Researcher: A tryptophan, with its broad indole ring, stands out on one strand of this site. The target is a peptidase G2 IMC autoproteolytic cleavage domain-containing protein from Bacillota.

Its sequence is: MDGKTIDCGYFVTLDGEKICKADESDDYVLGITSATPAVIANSGDLNWKDKYVTDEWGRVLYQDVLVPAVTSKDGRAILPERTESQPVLNPVWDHTREFIPRCKRPEWVAVGLLGKILVRDDGTCQVNRYCRPNKEGIATASRYGYRVMKRIGENQVLVFFDHMRLGHLKNR

The starting 68-residue minibinder is: RRLDVSIDLEEKELPDGRKYYYVDIKIEYTDPDDPDKLRTLEFDGISYRDDDVDDDDFNVHAMFRVKN

Folding the sequences together gives this model.
């Protein structure tokens, strides 16, 4: 039940398979803690509104499913193994969309790995210049690092975070 | 010390036009106990785009546990 957390807007790095705040000694940063994911992996759940697969006319698709035999308490077969027609679940459907999963636990946080991500700063960052983590795990102006896209407020900027190959080009 | 993140997205479309993604995130990082070794952490699965995020603010996230 111990729920140590990292608030949104901090640079983080890996320590094993877990994260901790990055600082200026970390040349390799995993990402930025964030509350605004567009696409999220390793969540343990998916948020999906349509439960069933439909054809091009919107009709729910059905498939035959082999249903196991039903046996009584004393082991006798009540119903044989049988085929039932059932609607096809969307492969991304998650019955737990009411969301007690990892996002409800303070020790699990979303980390932005690619793209436009909000980060806290010490006020020194300038648009179209670079930033890196300081000792507190927030952005400070730097000669190299992550491009500052926009200043949002006195201690908040939007950065483009990019440590990745261009795998997403396949989707264009 | 090394940390390489690779993201591979395959966009799919539902019959009603909404989109979802097969996601494969691979992280190669220096073994904390041996600087000459690399370890690999991989997340694969399916993810939906959050309806509340604008198209112009696209990003990719993953869930991680904070170290004690």
């Amino acid at each position: 039940m111990d729920g140590k957390t990292i608030d949104c807007g901090y640079f983080v790095t890996l320590d094993g398979e877990k994260i901790c705040k990055a600082d200026e000694s970390d040349d390799y940063v995993l990402g930025i803690t964030s509350a605004t994911p567009a696409v999220i992996a390793n969540s343990g759940d998916l948020n999906w509104k349509d439960k069933y697969v439909t054809d091009e006319w919107g009709r729910v698709l059905y498939q035959d499913v082999l249903v196991p035999a039903v046996t009584s308490k004393d082991g006798r077969a009540i119903l044989p193994e049988r085929t039932e027609s059932q609607p096809v679940l969307n492969p991304v459907w998650d019955h737990t969309r009411e969301f007690i999963p990892r996002c409800k636990r303070p020790e699990w946080v979303a980390v932005g790995l690619l793209g436009k991500i909000l980060v806290r700063d010490d006020g020194t960052c300038q648009v179209n210049r670079y930033c890196r983590p300081n000792k507190e795990g927030i952005a400070t102006a730097s000669r190299y690092g992550y491009r500052v896209m926009k200043r949002i407020g006195e201690n908040q900027v939007l950065v483009f975070f990019d440590h990745m190959r261009l795998g997403h080009l396949k989707n264009r | 010390r090394r940390l390489d993140v690779s993201i591979d997205l395959e966009e799919k479309e539902l019959p009603d036009g909404r989109k979802y993604y097969y996601v494969d995130i691979k992280i190669e990082y220096t073994d904390p106990d041996d600087p000459d070794k690399l370890r690999t952490l991989e997340f694969d699965g399916i993810s939906y785009r959050d309806d509340d995020v604008d198209d112009d603010d696209f990003n990719v996230h993953a869930m991680f546990r904070v170290k004690n």

How do they meet?

Modeller: The binder's last strand pairs with target backbone around Ala41 and Val111, then passes that tryptophan, Trp108. All structures and binding effects here are computed estimates that only experiments could confirm. Each candidate is compared with the template, the best design so far. Swaps are in the binder, and the residues they touch are the target's.

Researcher: Take D56E first. The backbone of Asp56, in a loop, hydrogen-bonds to Lys116.

Modeller: Predicted affinity is about the same. Glu56 keeps that bond, which needs no particular side chain. The template stays.

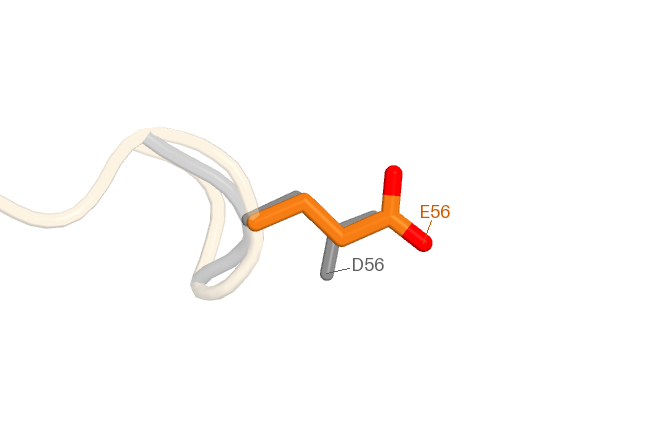
D56E, with no target residue near enough to draw; close-ups show old side chains gray, new ones orange and target residues blue. Each close-up shows one of several predicted models, with close polar atoms joined by dashes; only those that persist from model to model count as bonds in the text.

Researcher: What about I7H+H61L? Ile7 touches Leu113 and Leu114. His61, in the last strand, hydrogen-bonds to Ser34 and nestles among Pro37, Ile40 and Ala110 to Gly112.

Modeller: That candidate is predicted to bind far worse. The binder shifts, His7 has no lasting contact, and Leu61 retains the backbone pairing but cannot bond to Ser34. Either loss could be responsible.

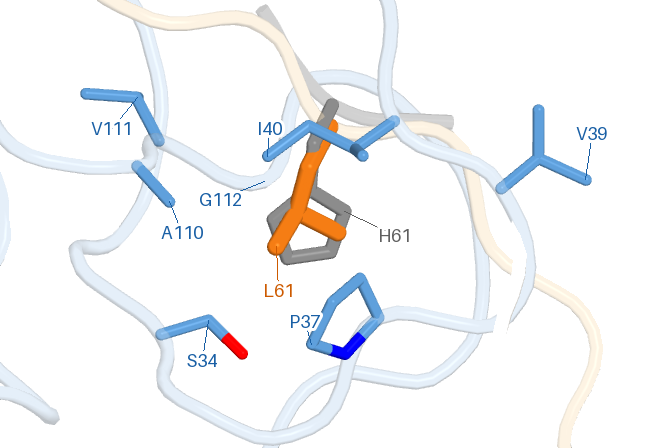
H61L with target Ser34, Pro37, Ile40 and Val111.

Researcher: And R18Y+K67Y? Arg18 has no stable partner, while Lys67, near the C-terminus, forms a salt bridge with Asp15 and pairs with the Ile19 backbone.

Modeller: Predicted affinity hardly moves, so neither is kept. Tyr18 also finds no partner. Tyr67 lies against Asp2 to Thr5, Pro106 and Glu107, perhaps making up for the lost bonds.

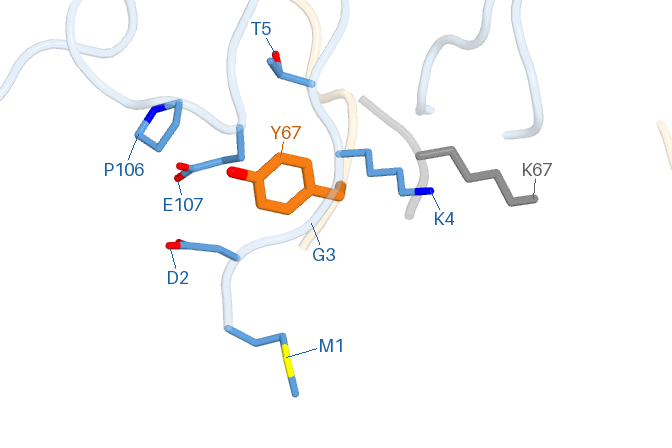
K67Y with target Asp2 to Thr5, Pro106 and Glu107.

Researcher: P15A changes a loop proline that makes no consistent target contact.

Modeller: It is predicted to bind about as well. Ala15 stays off the interface too, which probably explains it. The template is unchanged.

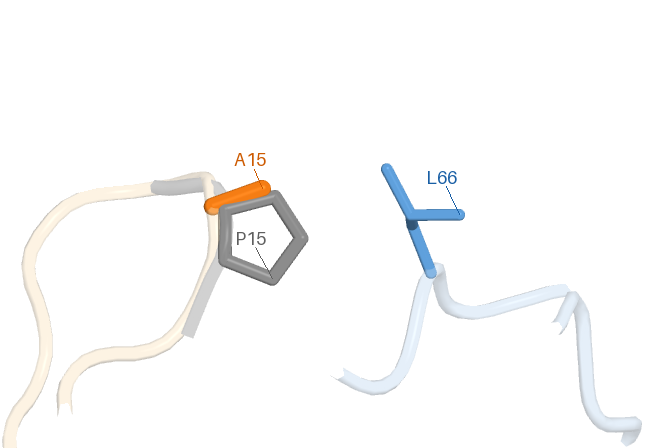
P15A with target Leu66.

Researcher: How about A62P? Ala62, midway along the last strand, rests on Ala41 and pairs with the Val111 backbone.

Modeller: Predicted affinity falls sharply. Pro62 keeps a bond to Val111 but trades Ala41 for Leu113, and the binder moves, its Tyr21 leaving Val39. Proline's rigid ring and missing amide hydrogen likely suit this paired strand poorly.

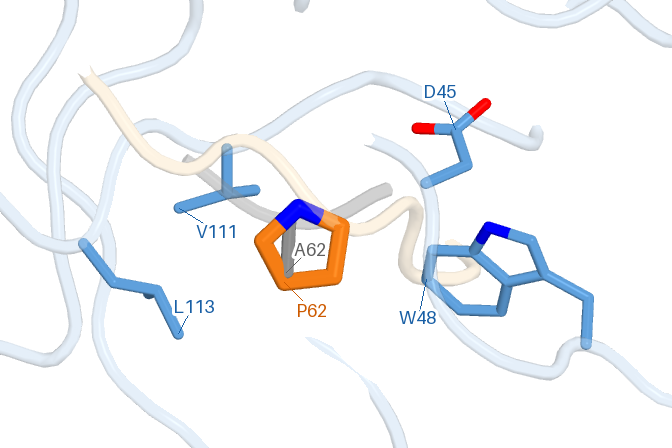
A62P with target Asp45, Trp48, Val111 and Leu113.

Researcher: Next is P32K+R65E. Pro32, in a loop, grazes Gly16. Arg65, on the last strand, lies against Glu107, Trp108 and the similarly charged Lys18.

Modeller: The pair is predicted to stabilize the complex and becomes the template. The binder repositions, with salt bridges from Lys32 to Asp26 and from Glu65 to Lys18. Better charge matching is plausible, although Glu65 is also near the negative Glu107, and the credit cannot be divided.

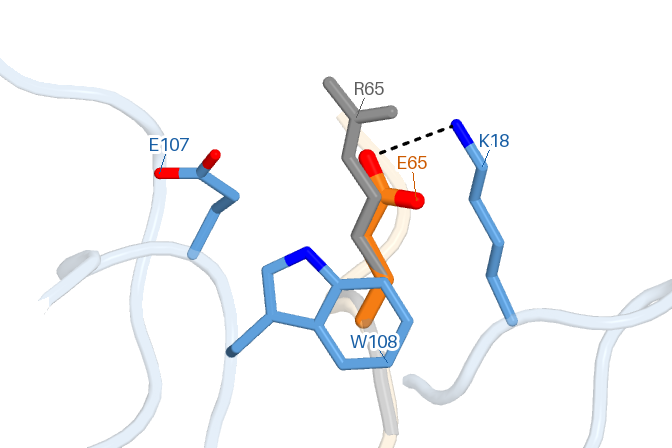
R65E with target Lys18, Glu107 and Trp108.

Researcher: What does R1Q do? The N-terminal Arg1 now touches Asp27.

Modeller: Predicted affinity rises, and Gln1 is carried forward. It has no persistent contact itself, though binder Asp50 gains contact with Ala38 and binder Phe58 pairs with the Lys116 backbone. The local contacts don't explain the gain.

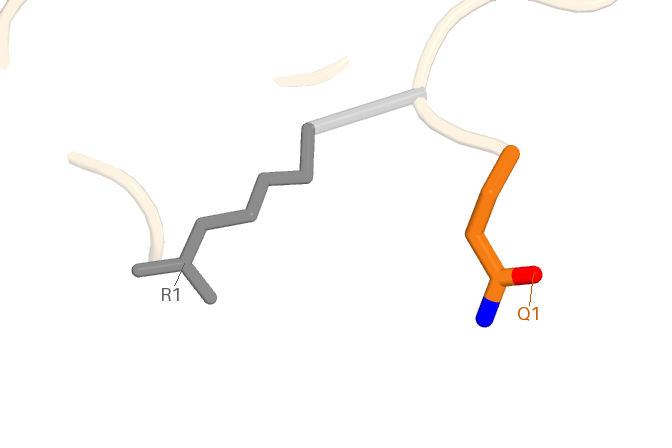
R1Q, with no target residue near enough to draw.

Researcher: Consider F64L+E65R. Phe64, on the last strand, sits among Leu14, Ile19, Leu30, Val111 and Leu113, and Glu65 bridges to Lys18.

Modeller: This one is predicted to bind worse. Of those hydrophobic partners, Leu64 reaches only Ile19 and Val111, while Arg65 puts positive charge back beside Lys18. Poorer filling and repulsion may both contribute.

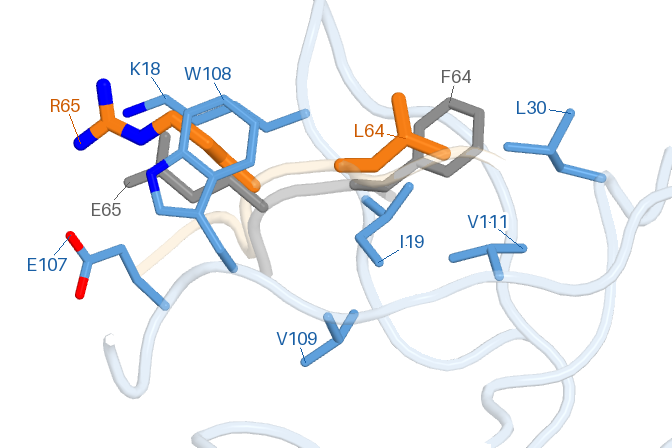
F64L+E65R with target Lys18, Ile19, Leu30, Trp108 and Val111.

Researcher: And F43N? Phe43, on the third strand, leans on Asn42.

Modeller: Predicted affinity is lower. Asn43 touches Ala41 and Asn42 without gaining a hydrogen bond, and binder Asp50 leaves Ala38. The ring may offer better packing or better support for the binder's own sheet.

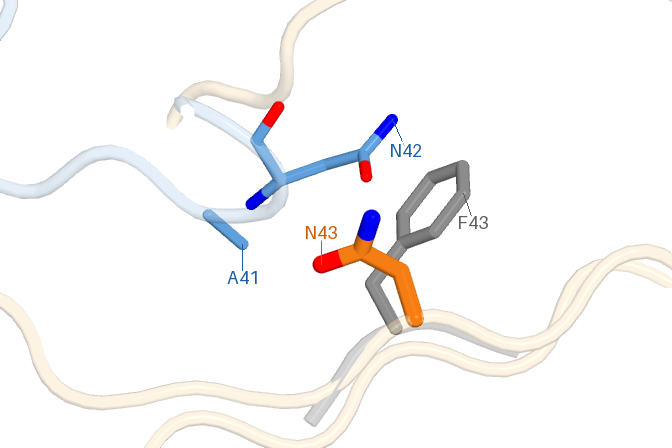
F43N with target Ala41 and Asn42.

Researcher: What of H61W alone? His61 bonds to Ser34 and pairs with the backbone of Val39 and Ala41.

Modeller: The swap is predicted to destabilize the complex. Trp61 contacts Thr36 to Ala38 and Ala110, but all those hydrogen bonds disappear. Indole is probably too bulky here, and like leucine it fails to replace histidine's bond to Ser34.

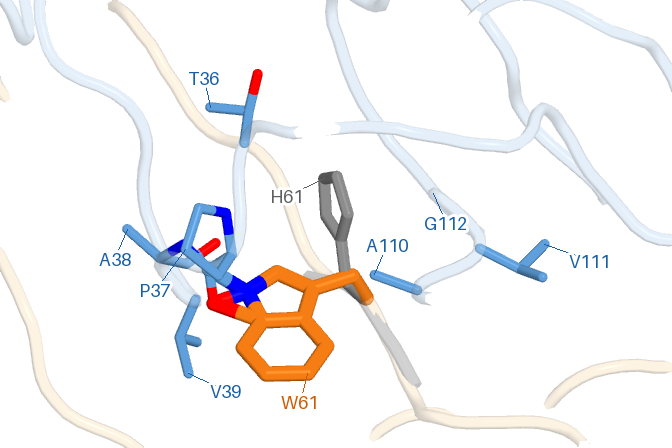
H61W with target Thr36 to Val39 and Ala110 to Gly112.

Researcher: F58D changes the loop just before the last strand, where Phe58 covers Ala38 and Val39.

Modeller: Predicted affinity falls. Asp58 keeps the backbone pairing with Lys116 but loses both packing partners. A small charged group is likely a poor match for this nonpolar patch.

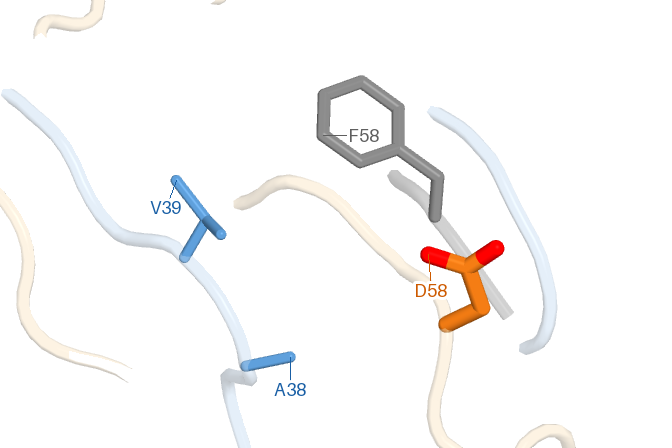
F58D with target Ala38 and Val39.

Researcher: Then V5W+R39L? Val5, on the first strand, touches His163, and Arg39, on the third, touches Gly16.

Modeller: Together they are predicted to bind worse. Trp5 gains no new partner for its extra bulk, and Leu39 only brushes Gly16. These small differences don't identify a cause.

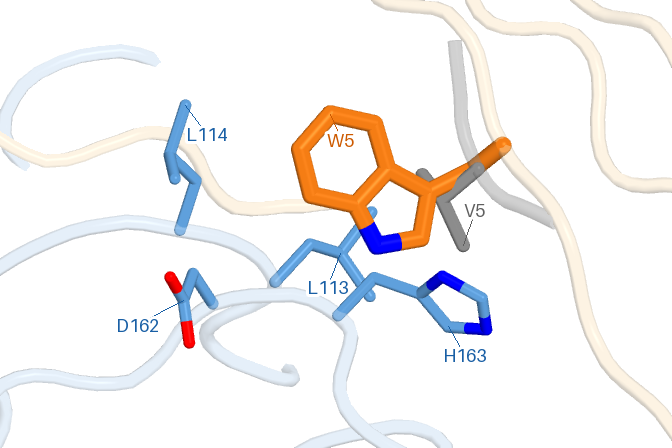
V5W with target Leu113, Leu114, Asp162 and His163.

Researcher: How does R39Y+M63V fare? Arg39 again starts against Gly16. Met63, on the last strand, reaches Ile40, Asn42, Ser43, Arg102, Cys103 and Trp108 to Ala110.

Modeller: Predicted affinity is lower for this candidate. Tyr39 adds Glu17, while Val63 keeps its backbone bonds but loses Val109 and Ala110. Valine may be too short, though both candidates lacking Arg39 do worse, so that swap could matter too.

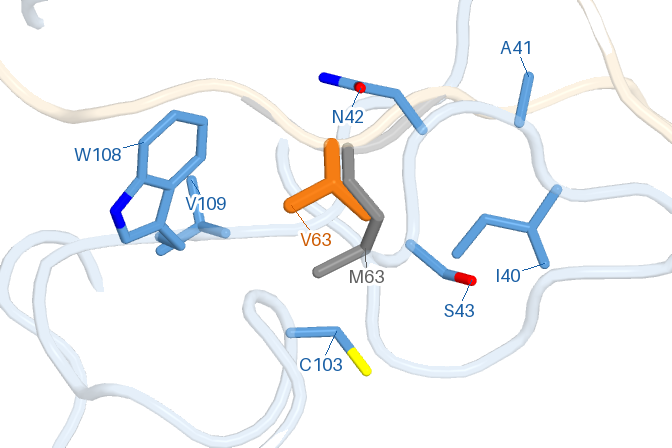
M63V with target Ile40 to Ser43, Cys103, Trp108 and Val109.

Researcher: What about D50N? Asp50, in a loop, touches Ala38 and pairs with its backbone.

Modeller: It is predicted to bind better and becomes the template. Asn50 keeps those contacts, adds a hydrogen bond to the Pro37 backbone and reaches Phe99. The likely reason is that an amide can donate a hydrogen to a carbonyl, which a carboxylate cannot.

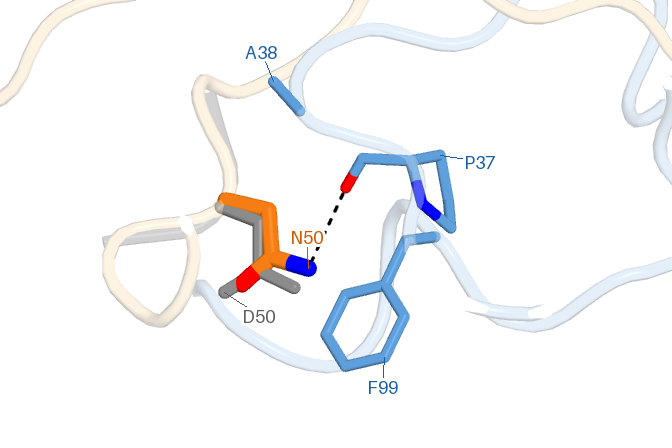
D50N with target Pro37, Ala38 and Phe99.

Researcher: D16Q+V53T alters two loops. Asp16 skims Leu89, and Val53 rests against Ala38.

Modeller: Predicted affinity falls. Neither new residue holds a contact, and binder Asn50 loses its bond to Pro37. Threonine's hydroxyl may disturb the nonpolar packing around Ala38, but Gln16 cannot be ruled out.

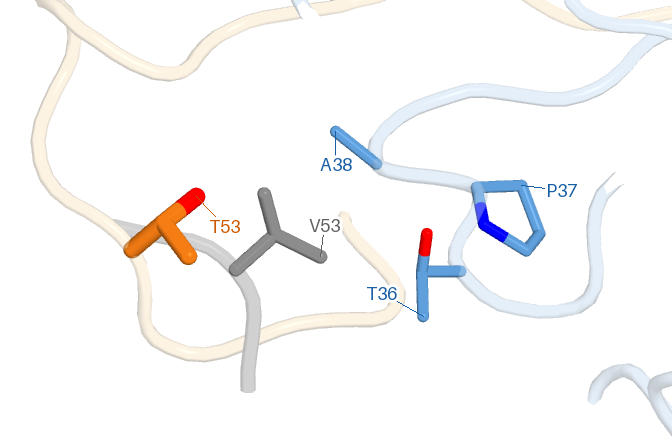
V53T with target Thr36, Pro37 and Ala38.

Researcher: And F58Y, at the ring that covers Ala38 and Val39?

Modeller: This candidate is predicted to bind worse. Tyr58 keeps the same partners, so its contacts give no explanation. Since aspartate also does worse, the position may disfavor polar groups.

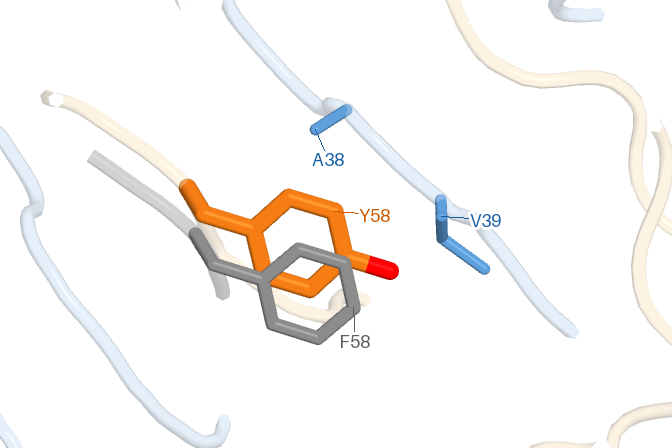
F58Y with target Ala38 and Val39.

Researcher: What does D56E do on the current template? The Asp56 backbone still bonds to Lys116.

Modeller: Again, predicted affinity is essentially unchanged. Glu56 preserves the bond and the charge, so the extra length seems unimportant. Asp56 stays.

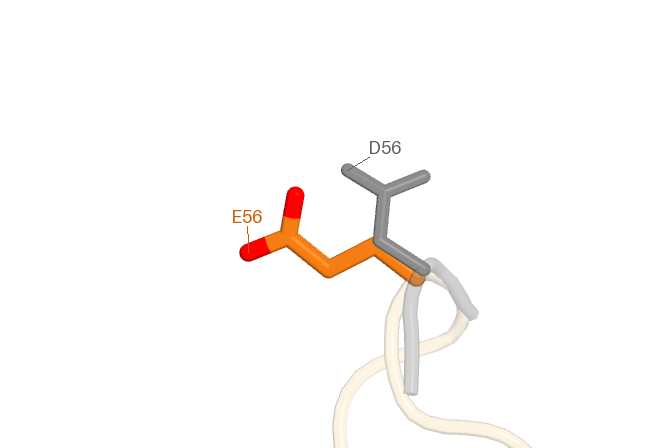
D56E, with no target residue close enough to show.

Researcher: Now Y29K. Tyr29, on the second strand, lies against Leu14 and Tyr28 and hydrogen-bonds to the Gly16 backbone.

Modeller: It is predicted to destabilize the complex. Lys29 hydrogen-bonds to Tyr28 and the Leu14 backbone, but gives up the Leu14 packing and the Gly16 bond, and binder Lys32 leaves Asp15. The new bonds apparently don't compensate for the ring.

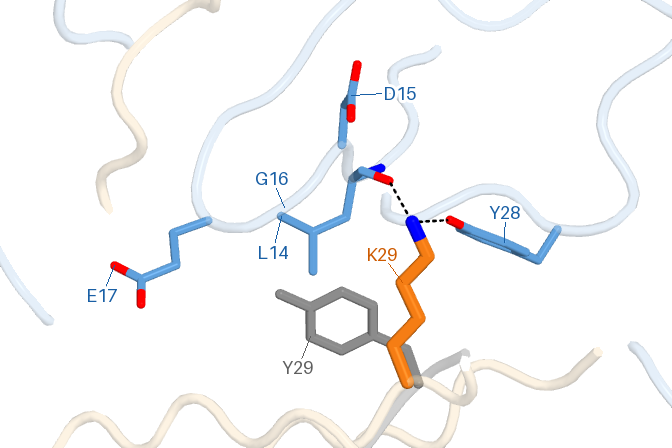
Y29K with target Leu14 to Glu17 and Tyr28.

Researcher: Which design comes out best overall?

Modeller: The one carrying R1Q+P32K+D50N+R65E. It is predicted to bind far better than the start, and its interface is modelled with confidence.

Its sequence is: QRLDVSIDLEEKELPDGRKYYYVDIKIEYTDKDDPDKLRTLEFDGISYRNDDVDDDDFNVHAMFEVKN

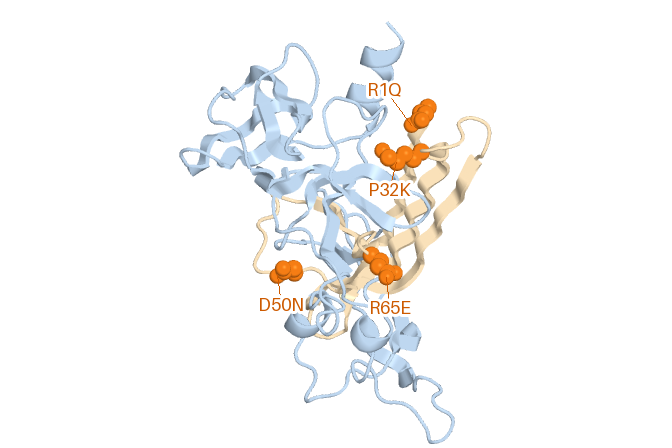
The final complex, with the target pale blue, the binder pale orange and side chains that differ from the start as orange spheres.

Researcher: So what does this target want from a binder?

Modeller: The predictions favor an intact strand, binder residues 59 to 65, paired with target backbone. Along it they favor histidine at 61 for the target's Ser34 and alanine at 62. Less certainly, because those swaps came in pairs, they favor a long methionine at 63 beside Trp108, phenylalanine at 64 in the hydrophobic patch, and an acid at 65 facing Lys18.

Around that strand, they favor Asn50 as a donor to the target's Pro37, Phe58 over Ala38 and Val39, rings at binder positions 29 and 43, and possibly Lys32 near the target's Asp26. Gln1 is preferred for unclear reasons, while binder positions 15 and 56 tolerate the mild swaps tried. The predictions argue against proline in the paired strand, a bulky ring at 61, polar groups at 58 and, tentatively, positive charge beside the target's Lys18 at position 65.